# Mutating a nanobody against a cupin barrel protein

The starting design was a nanobody modelled against the Cupin 2 conserved barrel domain-containing protein from Rhodobacterales. All structures and outcomes described here were predicted by computation, and none was measured.

Target sequence: MSGPTEHAGLTVDLLAELSGDTMEATIGLAGYSLRMRAIEIAPGGQIAEHDHADRPGIVTVIDGSWIEGQPSGERSFDAASLGTFRETEETVHWVYNRTEAPAIALVCDITKVE

Starting nanobody, numbered sequentially rather than by antibody convention: QVQLQESGGGLVQPGGSLRLSCAASGDLSDVAIMGWYRQSPGKQRELVATINTRDGTNHVYSVKGRFTISRENAKNAWYLQMNSLKPEDTGVYYCHADGILDPQSWGQGTQVTVSS

This is the structural model for those sequences.
Amino acid sequence: MSGPTEHAGLTVDLLAELSGDTMEATIGLAGYSLRMRAIEIAPGGQIAEHDHADRPGIVTVIDGSWIEGQPSGERSFDAASLGTFRETEETVHWVYNRTEAPAIALVCDITKVE
Amino acid sequence: QVQLQESGGGLVQPGGSLRLSCAASGDLSDVAIMGWYRQSPGKQRELVATINTRDGTNHVYSVKGRFTISRENAKNAWYLQMNSLKPEDTGVYYCHADGILDPQSWGQGTQVTVSS
């Protein structure tokens, strides 16, 4: 299966970031940062299909329910169980909020700075 | 693609003020976070401030109360008002646009120098 080509109903906040200097000083990983974002999906909204070839991450749902789609099928993650999924070099996925309420996840990832 | 161009950098004395401007062009439909980073001598780029599509802002602790990020949707622009500047604020300031997914866009940078 394939996901949507466009986002809908998204609001993003960058909550915190560990700079490349911090990453280098602690674990020798210059040129990358570790960041924490909150992503809200409005009722009926979506995150378009994308990959994580250069941006590994972990996602935890903290309010409502997210439905993650992949070519193999869909999985539901909700806040009540602290629904959590990984984003690896092989991940190609998209997300729906099929509920009538906003749904929020924390997204922690490593991204190149520069 | 999104293209970003900074302006407003310069040389200023401690305690002075500067206003940086970022002009954006191209397809802005996927931009979720607009921001400013800076690179001080001998350091890597670090976050300074962000503003989201609902005008929610975040500022790093070292600039809170002195710097203010803002934006003008009609002009596809965002700004960094820098007050009470210190020598530690010296560096190259980059405007930054982050999509919801992967693509980040960076400006070329504008030099800010704070010295007596």

The binder's CDR1 and CDR2 lay along the target strand from T11 to L14, with binder I33 supplying hydrophobic contact and N52 hydrogen bonds. CDR3 set I100 and L101 against target H7, and D98 against target R35. The framework also took part, with binder Y37 meeting target E17 and binder Q44 reaching a target helix.

## Trial 1: D98W

D98W in CDR3 was predicted to improve binding. The aspartate had formed a salt bridge with target R35, whereas tryptophan lay against both R35 and T111. Binder D102 picked up a salt bridge to R35, so the design may have gained packing while keeping that charge paired. This variant became the current lead.

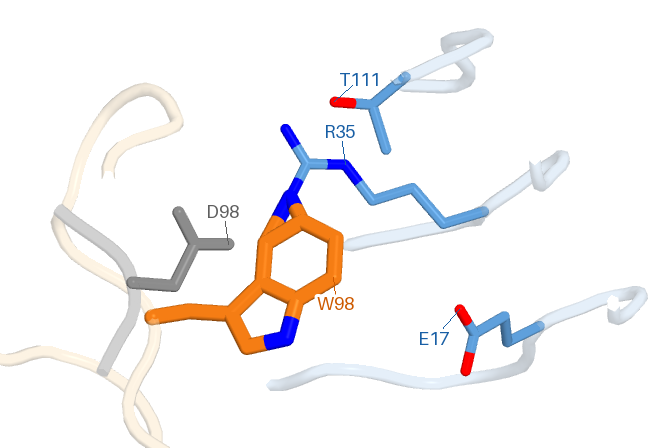
D98W beside target E17, R35 and T111, with the old side chain gray, the new one orange and target residues blue. These views use one predicted model apiece and draw its polar contacts as dashes; the discussion ignores those that don't recur across predictions.

## Trial 2: I33R/R54H

With I33R/R54H, computed binding went down sharply. Binder I33 had rested on target V12 and L14, while R54 had bonded to target T11 and E40. The variant could not be placed reliably. A charge on that hydrophobic patch was a plausible cause, though the mutations were not separated here.

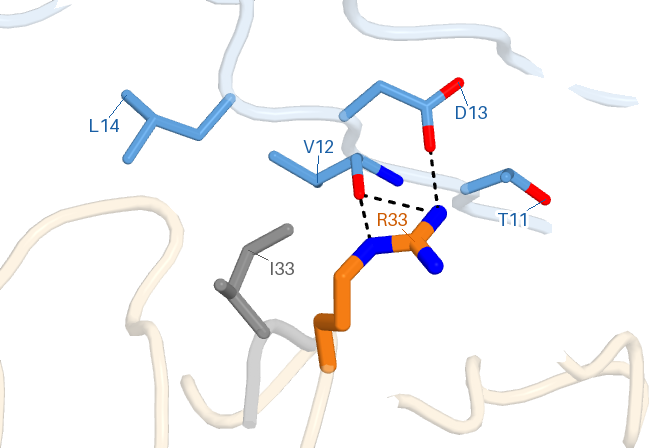
I33R beside target T11, V12, D13 and L14.

## Trial 3: T50L/I100W

T50L/I100W was predicted to diminish binding greatly. In CDR2, leucine pressed against target L14, which threonine had only grazed. In CDR3, tryptophan kept isoleucine's contacts and added target V12. However, binder Y37 and Q44 lost hydrogen bonds to target E17 and D21, respectively, suggesting that the added bulk shifted the framework.

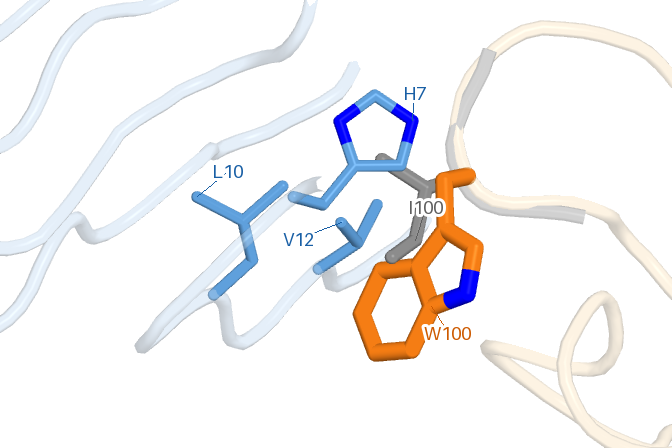
I100W near target H7, L10 and V12.

## Trial 4: N58S

N58S in CDR2 was predicted to impair binding. Asparagine had hydrogen-bonded to the backbone of target L14. Serine only brushed that residue, probably being too short to make the bond.

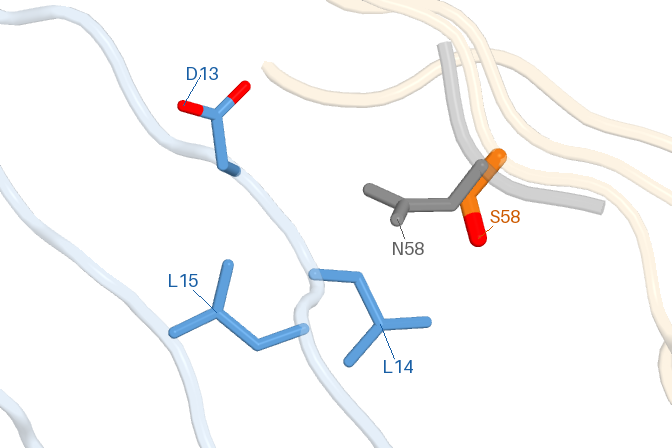
N58S near target D13, L14 and L15.

## Trial 5: N58S/L101Y

Computed binding for N58S/L101Y went far down, and no dependable arrangement emerged. Binder L101 had nestled against target H7 and H50. Since N58S alone had cost less, the larger tyrosine may have fitted poorly beside those histidines.

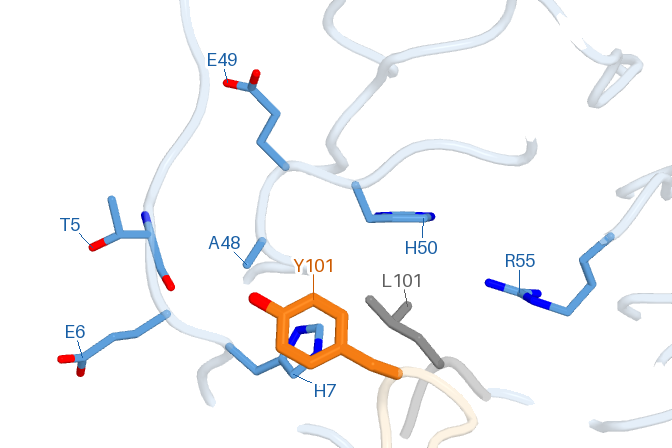
L101Y among target H7, H50 and R55.

## Trial 6: I33H/W98Q

I33H/W98Q was predicted to impair binding severely. More polar side chains replaced the isoleucine on target V12 and L14 and the tryptophan on target R35 and T111. Lost packing at either site could have been responsible, but the model was too uncertain to show new contacts.

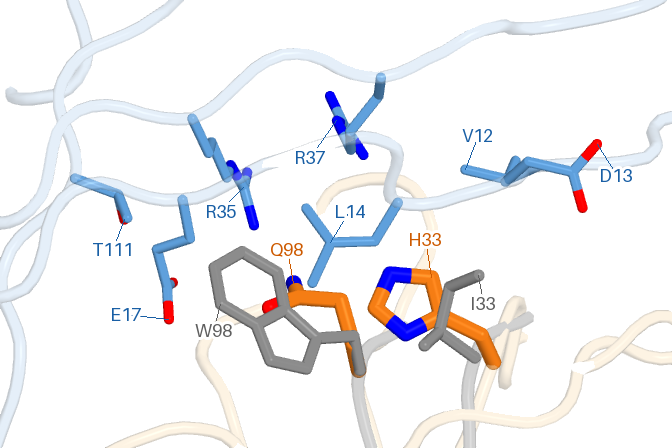
I33H/W98Q with target V12, L14, R35 and T111.

## Trial 7: L101I

L101I left computed binding essentially unchanged. Isoleucine, as large and nonpolar as leucine, kept the contacts with target H7 and H50 and the backbone hydrogen bond to target R35. The current lead still carried only D98W.

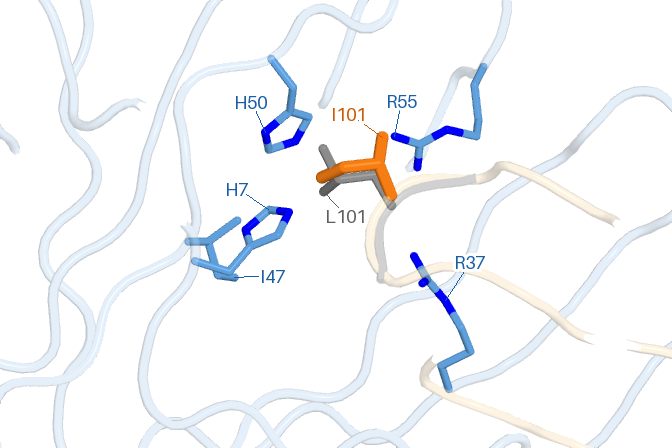
L101I near target H7, I47 and H50.

## Trial 8: D30N/I100S

For D30N/I100S, computed binding went down steeply, and the binder's placement was unresolved. Binder D30 had only skimmed target H7, whereas I100 had covered target H7 and L10. Shrinking that hydrophobic side chain to serine seemed the likelier cause, although it was not tested alone.

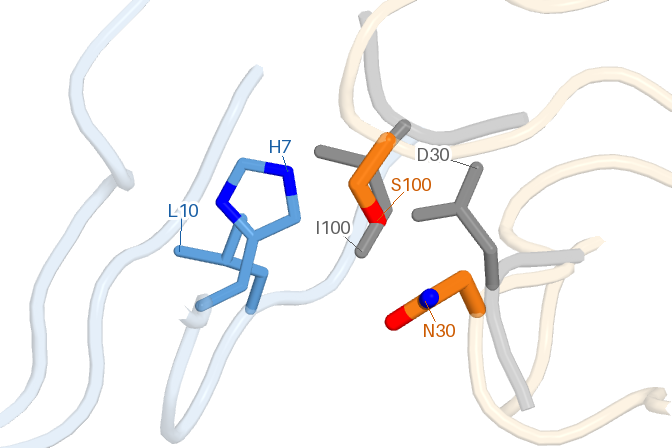
D30N/I100S beside target H7 and L10.

## Trial 9: D30Y

D30Y in CDR1 was predicted to diminish binding greatly. Aspartate had made marginal contact with target H7, and tyrosine found no consistent partner. These contacts did not explain so large a loss, which also cautioned against assuming that D30N had been harmless.

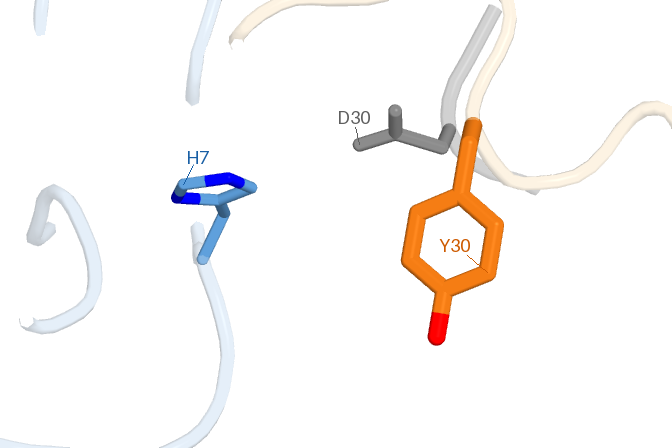
D30Y with target H7.

## Trial 10: I33N

I33N sent computed binding far down, leaving no trustworthy model of the complex. Asparagine is close to isoleucine in size but polar, so this single mutation supported the inference that target V12 and L14 favored a hydrophobic partner.

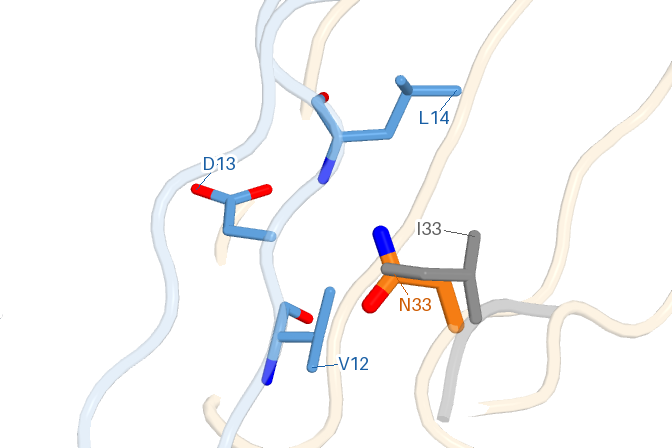
I33N beside target V12, D13 and L14.

## Trial 11: R54H/I100Y

R54H/I100Y was predicted to leave binding about level and was not carried forward. Histidine preserved arginine's contacts with target T11 but lost the salt bridge to target E40. Tyrosine retained isoleucine's contacts and added target V12. Unless the effects cancelled, that salt bridge was dispensable, pointing to I33R as the main problem in trial 2.

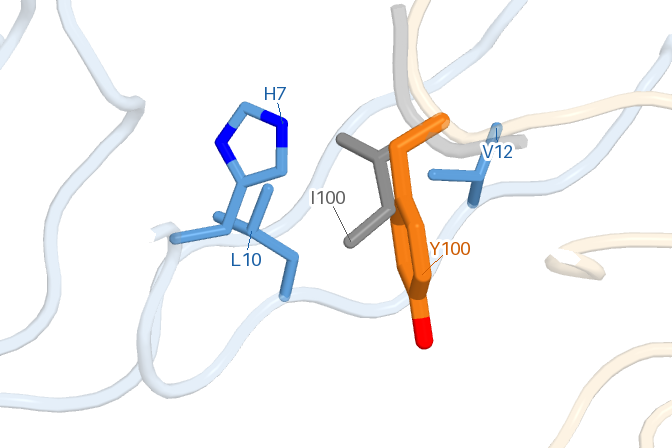
I100Y near target H7, L10 and V12.

## Trial 12: W98E/Q104R

W98E/Q104R in CDR3 was predicted to boost binding. Glutamate exchanged tryptophan's packing for a salt bridge with target R35. Arginine kept glutamine's hydrogen bond to the target K112 backbone, adding a salt bridge to target E17 and hydrogen bonds to target S33 and T111.

The pair thus complemented neighboring target charges, apparently outweighing the new arginine's closeness to the positive R35. Neither mutation could be credited alone, and both entered the current lead.

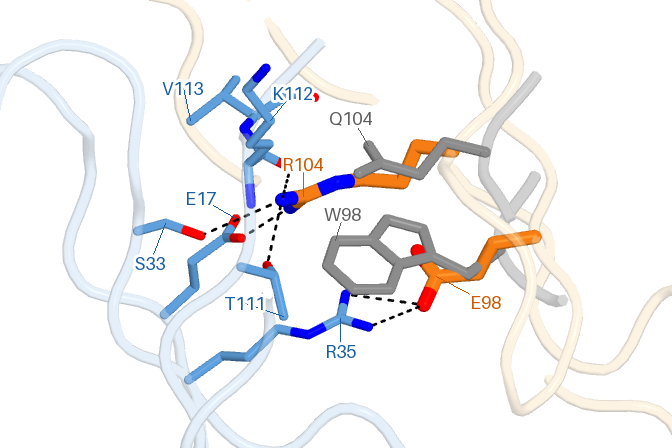
W98E/Q104R among target E17, S33, R35, T111 and K112.

## Trial 13: N52F/I100F

With N52F/I100F, computed binding went down heavily, and the binder had no reliable position. Binder N52 had hydrogen-bonded to target D13 and the V12 backbone, which a phenylalanine side chain cannot do. The effect of the second ring, replacing isoleucine on target H7, L10 and V12, remained unclear.

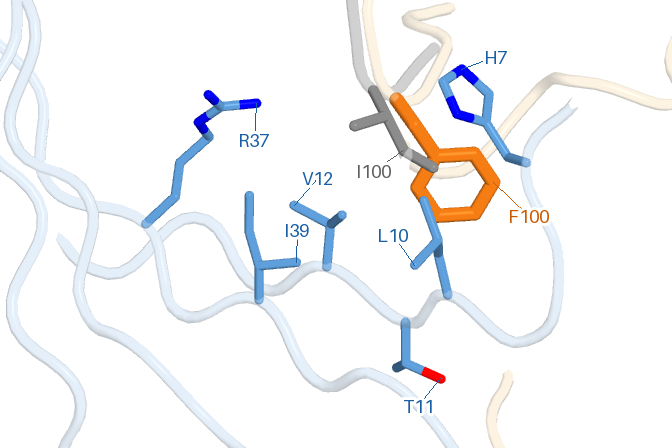
I100F near target H7, L10, V12 and R37.

## Trial 14: N52F/R54K

N52F/R54K was predicted to impair binding severely. Phenylalanine lay against target T11 and D13 without asparagine's hydrogen bonds. Lysine kept the salt bridge to target E40 but lost the hydrogen bond to T11. Packing seemed a poor substitute for polar bonds along this strand.

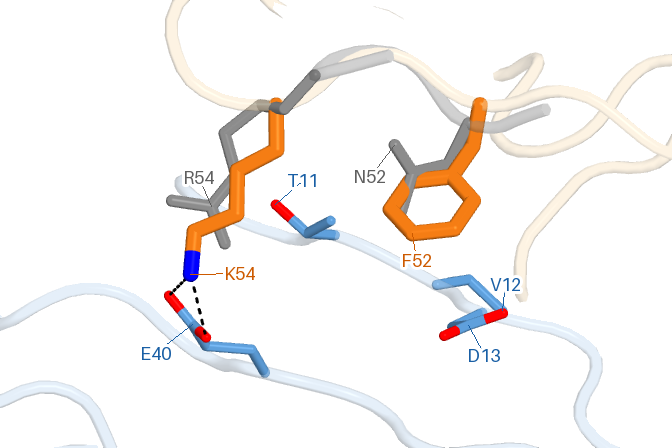
N52F/R54K with target T11, V12, D13 and E40.

## Trial 15: G56R/L101I

With G56R/L101I, computed binding went up. In CDR2, glycine had scarcely reached target D13, whereas arginine formed a salt bridge with it. Isoleucine maintained leucine's packing against target H7 and H50. Because L101I had been neutral in an earlier background, G56R probably supplied the gain. Both joined the current lead.

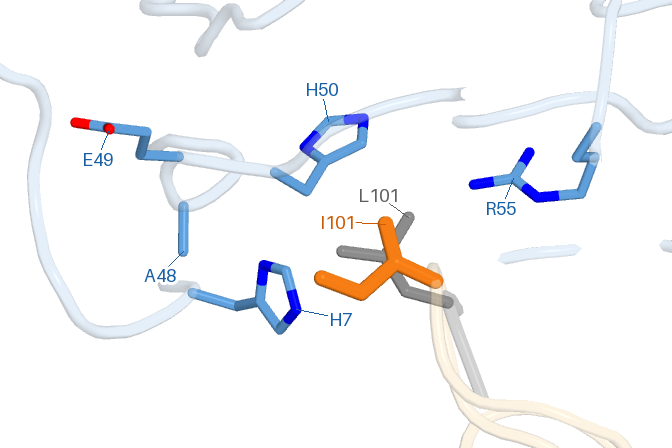
L101I among target H7, H50 and R55.

## Trial 16: T50Y/N52W

T50Y/N52W was predicted to diminish binding greatly, and the complex could not be modelled with confidence. Binder T50 had touched target L14, and N52 had bonded to target V12 and D13. The large rings may have crowded the strand while removing those bonds.

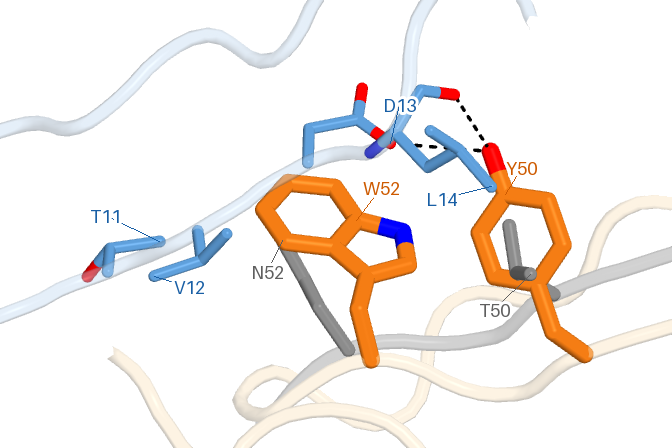
T50Y/N52W beside target T11, V12, D13 and L14.

## The final design: G56R/D98E/L101I/Q104R

The best design came from trial 15 and was predicted to bind far better than the start, with a confidently modelled interface.

Final sequence: QVQLQESGGGLVQPGGSLRLSCAASGDLSDVAIMGWYRQSPGKQRELVATINTRDRTNHVYSVKGRFTISRENAKNAWYLQMNSLKPEDTGVYYCHAEGIIDPRSWGQGTQVTVSS

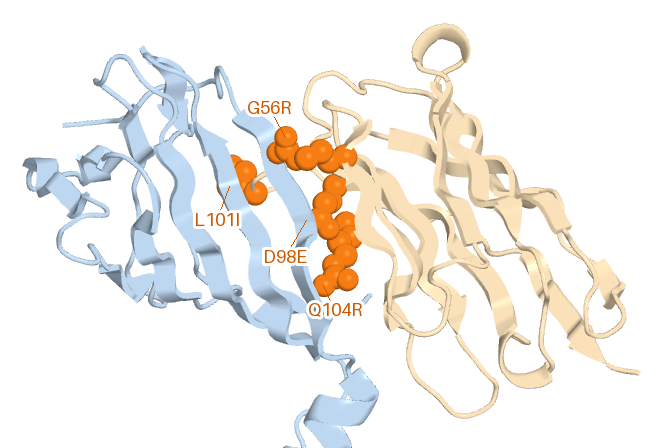
The whole final complex, with the target pale blue, the binder pale orange and side chains differing from the start as orange spheres.

## What this target wants from a binder

The predictions favored hydrophobic side chains at binder 33, 100 and 101, facing target V12, L10, H7 and H50. Isoleucine suited each position, while leucine served equally at 101 and tyrosine appeared tolerable at 100. Around them, the models favored hydrogen bonding from binder N52 and complementary charges: binder R56 with target D13, E98 with target R35, and R104 with target E17.

They also favored preserving the framework bonds of binder Y37 and Q44. They argued against polar replacements at binder 33, tyrosine at 30 and serine at 58. On the less certain evidence of paired mutations, they also disfavored added bulk at 50, aromatic rings at 52 or 101, and serine or tryptophan at 100.